Interface edits in an antibody Fv against an anti-sigma factor antagonist

The starting design was an antibody Fv modelled against a largely helical surface of an anti-sigma factor antagonist from Actinomycetota. All structures and binding effects described here were computed, and none was measured.

Target sequence: MSFTTKVHTDDGVVTIRLTGELDSRSAPSLNEIIVEATESTVRRLVLLAEDLTYMSSAGLRCLVFAHQKLGRGVDIVLVGATPEVAETIRLTGFDRSLVMQGATER

Starting design: VH: EVQLVESGAEVKKPGSSVKVSCKASGGTFNNDAISWVRQAPGQGLEWMGRILPIFGATRYAQKFQGRVTITADESTSTAYMELSSLRSEDTAVYYCARPDDDLDLNALGYWGQGTTVTVSS VL: QSALTQPASVSGSLGQSVTISCTGTSSEVGHRFVVSWYQQHPGKAPNLMIYDTTRPSGVSNRFSGSKSGNTASLTISGLQAEDEADYYCSSQGKKLTLVFGGGTKLTVL

Backbone model:
Amino acid sequence: MSFTTKVHTDDGVVTIRLTGELDSRSAPSLNEIIVEATESTVRRLVLLAEDLTYMSSAGLRCLVFAHQKLGRGVDIVLVGATPEVAETIRLTGFDRSLVMQGATER
Amino acid sequence: EVQLVESGAEVKKPGSSVKVSCKASGGTFNNDAISWVRQAPGQGLEWMGRILPIFGATRYAQKFQGRVTITADESTSTAYMELSSLRSEDTAVYYCARPDDDLDLNALGYWGQGTTVTVSS
Amino acid sequence: QSALTQPASVSGSLGQSVTISCTGTSSEVGHRFVVSWYQQHPGKAPNLMIYDTTRPSGVSNRFSGSKSGNTASLTISGLQAEDEADYYCSSQGKKLTLVFGGGTKLTVL
């Protein structure tokens, strides 16, 4: 039920492990983490989603915010999304603007 | 601040189409969804569909699938809803709406003033 | 597919509290069952009053939302005459669709 993150930055690669449910209650905290982690130059943002059990459209708006903040020169990589989370992303068309790796098959 | 202004009232014949516009000002047009919701006289609210302009992705309520087309023009910050094969049952007020900031795509915090569409012979 | 059931009408006296229910029939229940509440005065567009259990900026603290199982509730305390309106719940349907309840007319006595 709780939402937690672990952040690691190495040579412009920001990795955020997402655990739990990303919804309207947790999205503000993720927004803050993204802002802080991307104050310096970012070459890639990696979101580890193996333990992300749910994502509402409020959570999706967080990822859209990150996409806009970072611009076209920065890949956003989503690793290990569940089928439910991956479907949510595909239904909004956002899958065209990020790289999905290791997602459970559609 | 955030404002949605819809096009004017329309009177249409059965079998024709209507295209209602929704011009957004204030806030960011392409980051949020624009939904269309209608309300027939004396009836409840009925969601028709939604577009997410940044990606051009649409979702429609099953009832309207095949008759409704929702589009967006980023350059003018305007969304459109076109409903075809009109019947008398399509007489309603048509609202555009978008999410409140920081909320779910389906939590509609800003609404247009509504466009009355009357379908009569 | 979700269906949202609301009572057709409720009433309450000035200064009292009233609760309007919204019951889903979807298997999507619990904290993932997210219900929004809208107030609509005659001839006006709806206003978002509650998202899940959160009150949007600018909405009076007399309005609160709660949920238990597959039932969401809107509670209006300290009823005022201007609270007389139609109230709609909504939730996400399948494949990111949106569904509305049938609406509840609140009469302030």

Numbering runs sequentially along each chain, and binder residues are marked VH or VL. VH Asp32 formed a salt bridge with target Arg61, which also took hydrogen bonds from the CDR-H3 backbone. VH Asp104 hydrogen bonded to target Ser57, and VH Phe55 lay against a patch that included target Val64 and Phe94. VL added contacts around target Glu21, Tyr54 and Leu91. Each mutant was compared with its parent, meaning the best design up to that point.

The predicted outcome of VH D32Y for engagement of the target was a large loss. Aspartate at this CDR-H1 position had paired with target Arg61, whereas the tyrosine mutant could not be placed reliably on the target. The likely cost was removing this parent's only salt bridge to that arginine.

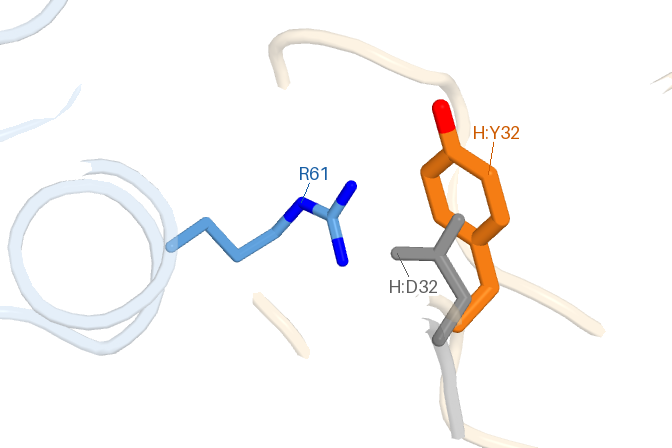
VH D32Y beside target Arg61, with the old side chain in gray, the new one in orange and the target residue in blue. Dashes in these pictures mark polar contacts in a single prediction; the text follows the consensus of the predictions, so the two can differ.

VL R32Y was worth a look, because it impaired predicted binding. The CDR-L1 arginine had formed salt bridges with target Glu21 and Glu84 and rested against target Tyr54. The mutant's binding geometry was uncertain, but a neutral ring was presumably a poorer partner for that acidic surface than a positive side chain.

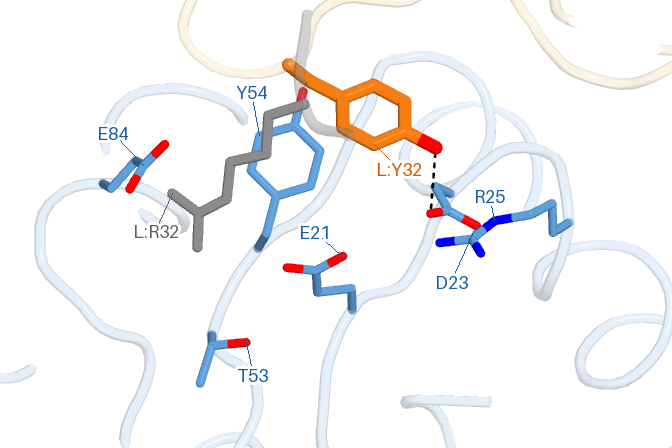
VL R32Y with nearby target residues, including Glu21, Tyr54 and Glu84.

The modelling suggested that VH D104S loosened binding greatly versus the parent. The CDR-H3 aspartate had touched and hydrogen bonded to target Ser57, and with serine no dependable arrangement emerged. Serine can also hydrogen bond, but it is shorter and uncharged, so the site probably needed the reach or charge of a carboxylate.

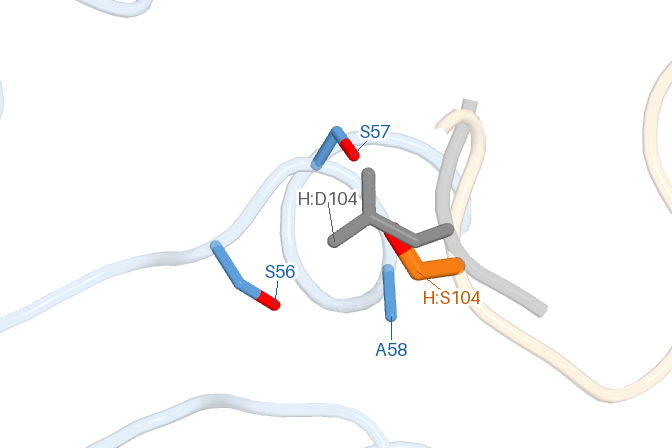
VH D104S laid onto the parent's pose, beside target Ser56, Ser57 and Ala58.

The VH D32G mutant was predicted to engage the target far less strongly than the parent did. Glycine removed the side chain that paired with target Arg61, and the complex again lacked a trustworthy structure. Since both a bulky and a tiny replacement fared badly in this parent, lost charge seemed a better explanation than size.

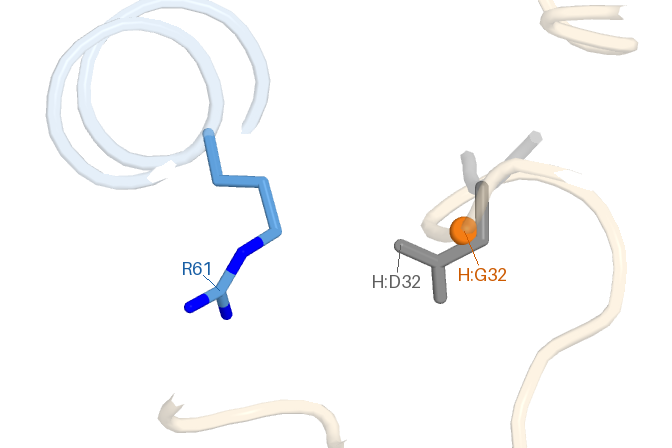
VH D32G beside target Arg61.

Per the model, VH L105D probably enhanced recognition of the target. Leucine at this CDR-H3 position had lain against target Ser57 and Arg61. Aspartate stayed against the serine and added a backbone hydrogen bond to it. Next door, VH Asp104 traded its packing on target Ser57 for hydrogen bonds to that residue's backbone and to target Ser56, while VH Ile54 gained contact with target Val64. A small acidic residue may have let the loop settle better on this polar, locally positive surface. This mutant became the parent.

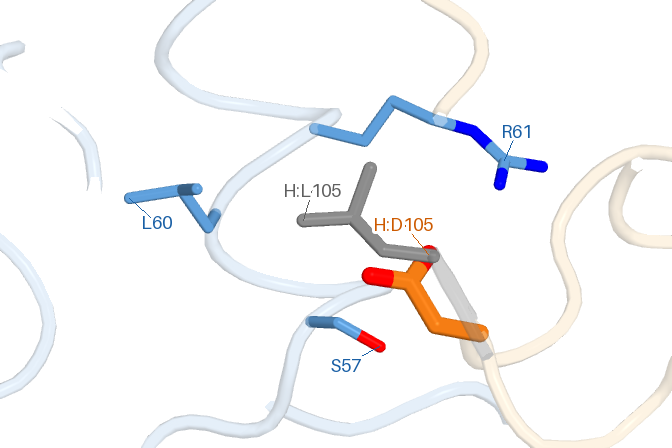
VH L105D with target Ser57, Leu60 and Arg61.

For VH N31I, the computed outcome was an improvement in engagement. Asparagine in CDR-H1 had hydrogen bonded to target Gln68, whereas isoleucine sat against target Val64 and Phe65. VH Ile54 lost contact with target Gln68, and VH Asp104 lost its contact with target Ala58 and its bond to the target Ser57 backbone. Covering a hydrophobic stretch of helix apparently outweighed those losses. The edit was carried forward, making the parent VH L105D + N31I.

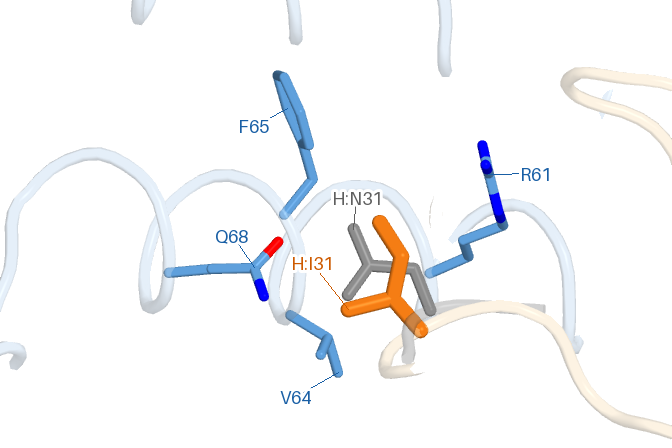
VH N31I with target Arg61, Val64, Phe65 and Gln68.

VH F55M deserved a look, because it severely impaired predicted binding. The CDR-H2 phenylalanine had spanned target Val64, Thr92, Gly93, Phe94 and Ser97. Of those, methionine retained only Phe94, adding a backbone hydrogen bond to target Arg96. Hydrophobicity alone seemed insufficient, perhaps because a thin, flexible chain could not cover the same surface as a flat ring.

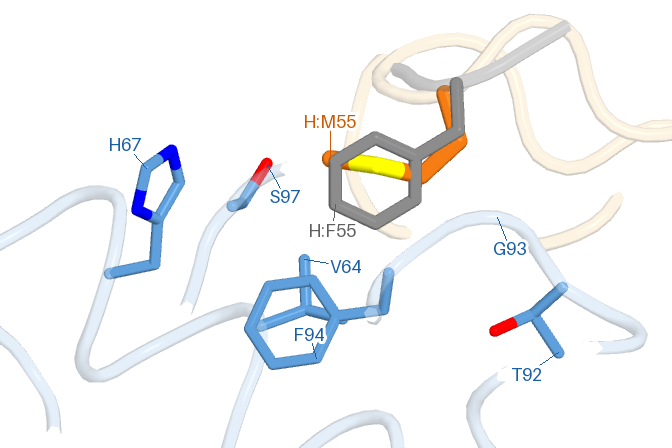
VH F55M with nearby target residues, including Val64, Thr92, Phe94 and Ser97.

The modelled complex suggested that VH D100S left binding about where the parent had it. Although this CDR-H3 residue had made a backbone hydrogen bond to target Arg61 in the starting design, it had no persistent contact in the current parent, and neither did serine. Its charge therefore appeared dispensable, and the parent was retained.

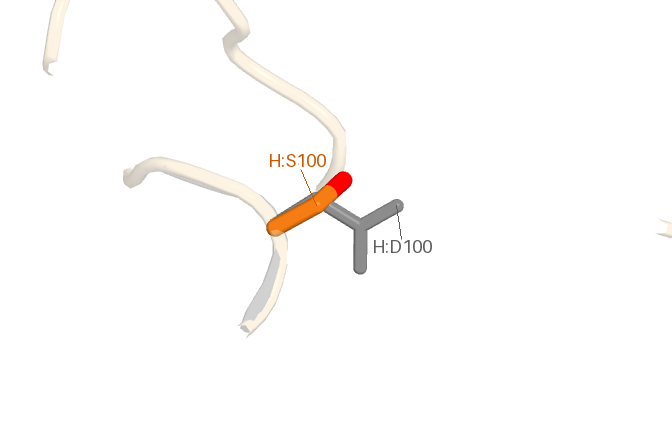
VH D100S, with no target residue close enough to be drawn.

The VH I31Y mutant was expected to engage the target less strongly than the parent did. Tyrosine kept isoleucine's contacts with target Val64 and Phe65 and also reached target Gln68, while VL Arg32 gained a salt bridge with target Asp23. These contacts did not explain the decline, though the compact isoleucine may simply have fitted the helix better.

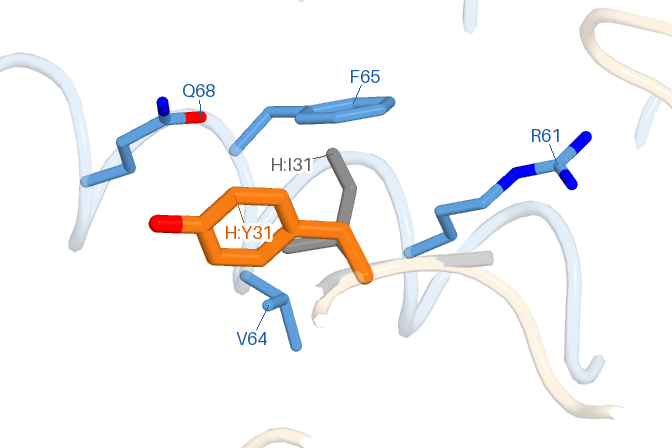
VH I31Y with target Arg61, Val64, Phe65 and Gln68.

Per the model, VH F55H probably impaired recognition by a wide margin. Histidine kept target Gly93 and Phe94, touched target Arg96 and hydrogen bonded to target Ser97, but gave up target Val64 and Thr92. Elsewhere, VH Pro99 gained contact with target Arg61, and VL Lys95 lost a salt bridge with target Glu87. A smaller, polar ring seemed unable to bridge the patch as phenylalanine had.

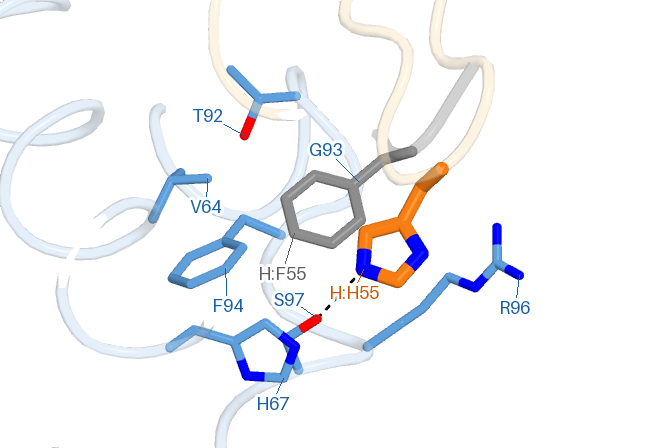
VH F55H with nearby target residues, including Val64, Phe94, Arg96 and Ser97.

The outcome of VH L52H was a large loss of predicted engagement. Both leucine and histidine at this CDR-H2 position touched target Thr92, so the differences lay elsewhere: VH Phe55 lost contact with target Ser97, and VH Asp104 lost its hydrogen bond to target Ser57. A rigid, polar ring in place of leucine may have disturbed the seating of both CDR-H2 and CDR-H3.

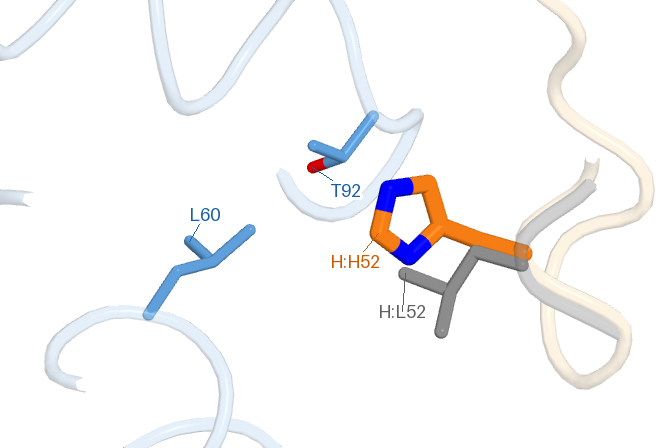
VH L52H with target Leu60 and Thr92.

VH F55T was worth examining, because it impaired modelled binding. Threonine stayed against target Thr92, Gly93 and Phe94 and hydrogen bonded to the backbone of the first, but no longer reached target Val64 or Ser97. The penalty was milder than with methionine or histidine, possibly thanks to that bond. All three replacements lost target Val64, which suggested that reaching across to it was part of phenylalanine's value.

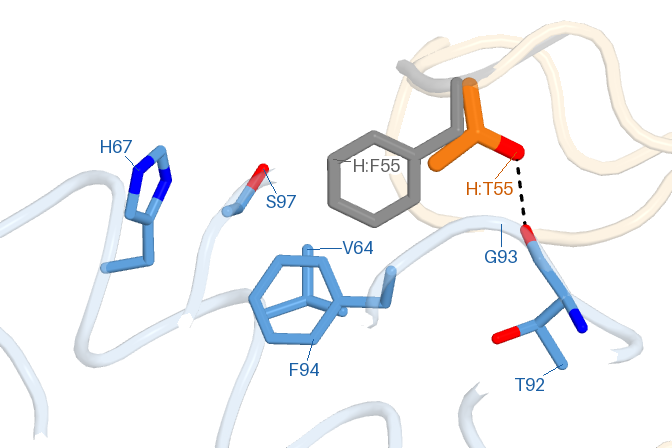
VH F55T with nearby target residues, including Val64, Thr92, Gly93 and Phe94.

The modelled complex suggested that VH I31E loosened binding relative to the parent. Glutamate touched target Val64 and Gln68 but gave up target Phe65, and VH Phe55 slipped off target Val64. There were gains too: VH Ile54 met target Gln68, VH Arg59 met target Leu91, and VH Asp100 made a backbone hydrogen bond to target Arg61. They apparently did not repay the cost of putting a charge against a hydrophobic patch.

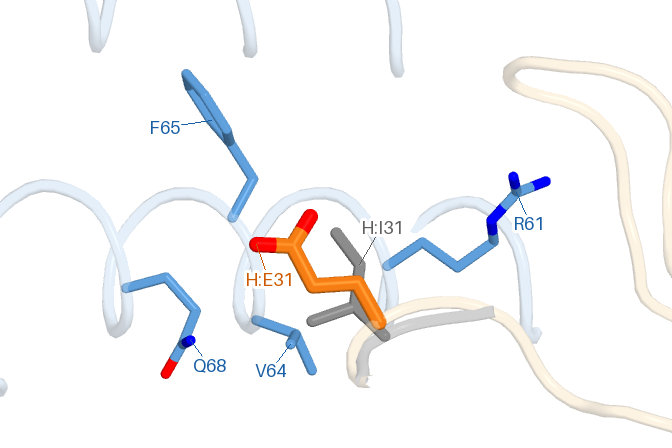
VH I31E with target Arg61, Val64, Phe65 and Gln68.

The VL L96R mutant was computed to engage the target less strongly than the parent did. The CDR-L3 leucine had only grazed target Thr88, Leu91 and Thr92. Arginine made fuller contact, against target Ser57, Thr88 and Leu91, while VL Lys95 lost its contact with that leucine. The new charge gained no salt bridge, so partly burying it may have cost more than the packing returned.

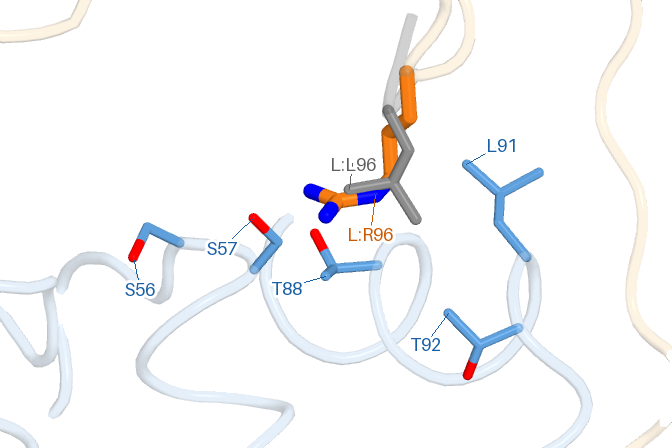
VL L96R with nearby target residues, including Ser57, Thr88 and Leu91.

Per the model, VL R32K probably left recognition intact. In this parent the arginine only rested against target Tyr54; lysine did the same and added a salt bridge with target Glu21, to no clear benefit. Together with the earlier tyrosine result, this suggested that either long, positive side chain suited the site. The edit was not carried forward.

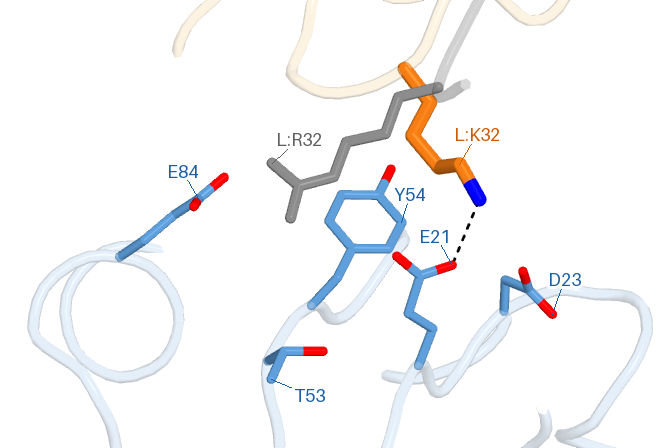
VL R32K with nearby target residues, including Glu21, Tyr54 and Glu84.

The predicted outcome of VH D32Y, this time on the VH L105D + N31I parent, was an improvement. Tyrosine replaced the salt bridge to target Arg61 with packing against it, a common pairing for an aromatic ring and an arginine. VH Asp101 gained a backbone hydrogen bond to the same arginine, and VH Asp104 regained its bond to the target Ser57 backbone, while VL Tyr51 lost its hydrogen bond and packing with target Ser24. The same edit had been very costly in the starting design. Plausibly VH Asp105 could now supply the countercharge, since it formed a salt bridge with target Arg61 in this mutant, although no mutant separated its contribution from that of VH Ile31. The edit was kept.

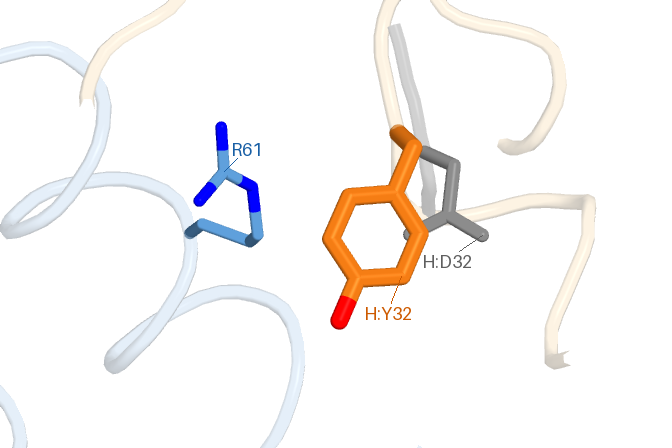
VH D32Y beside target Arg61.

The best design overall was VH N31I + D32Y + L105D, with VL unchanged. Its predicted binding was far better than that of the starting design, and its interface was modelled with confidence.

Final design: VH: EVQLVESGAEVKKPGSSVKVSCKASGGTFNIYAISWVRQAPGQGLEWMGRILPIFGATRYAQKFQGRVTITADESTSTAYMELSSLRSEDTAVYYCARPDDDLDDNALGYWGQGTTVTVSS VL: QSALTQPASVSGSLGQSVTISCTGTSSEVGHRFVVSWYQQHPGKAPNLMIYDTTRPSGVSNRFSGSKSGNTASLTISGLQAEDEADYYCSSQGKKLTLVFGGGTKLTVL

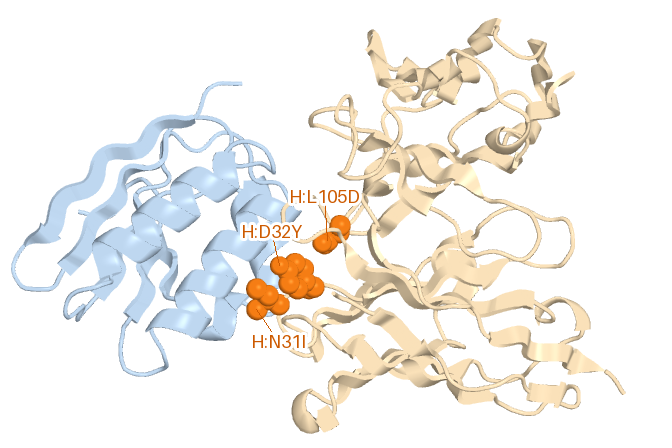
The whole final complex, with the target in pale blue, the binder in pale orange and the side chains that differ from the start as orange spheres.

Taken together, the predictions favored hydrophobic coverage of the target's helices next to an acidic CDR-H3. On the hydrophobic side, that meant isoleucine at VH 31 against target Val64 and Phe65, leucine at VH 52 against target Thr92, and phenylalanine at VH 55 spanning target Val64 and Phe94. On the polar side, they favored aspartates at VH 104 and 105 around target Ser56, Ser57 and Arg61, with tyrosine at VH 32 preferred only in a design where that arginine had another acidic partner. In VL they favored arginine or lysine at 32, and leucine over arginine at 96. They disfavored leaving target Arg61 without a countercharge, shortening VH Asp104, replacing the VH Phe55 ring, and putting polar or charged side chains into the hydrophobic positions, even when those brought extra contacts.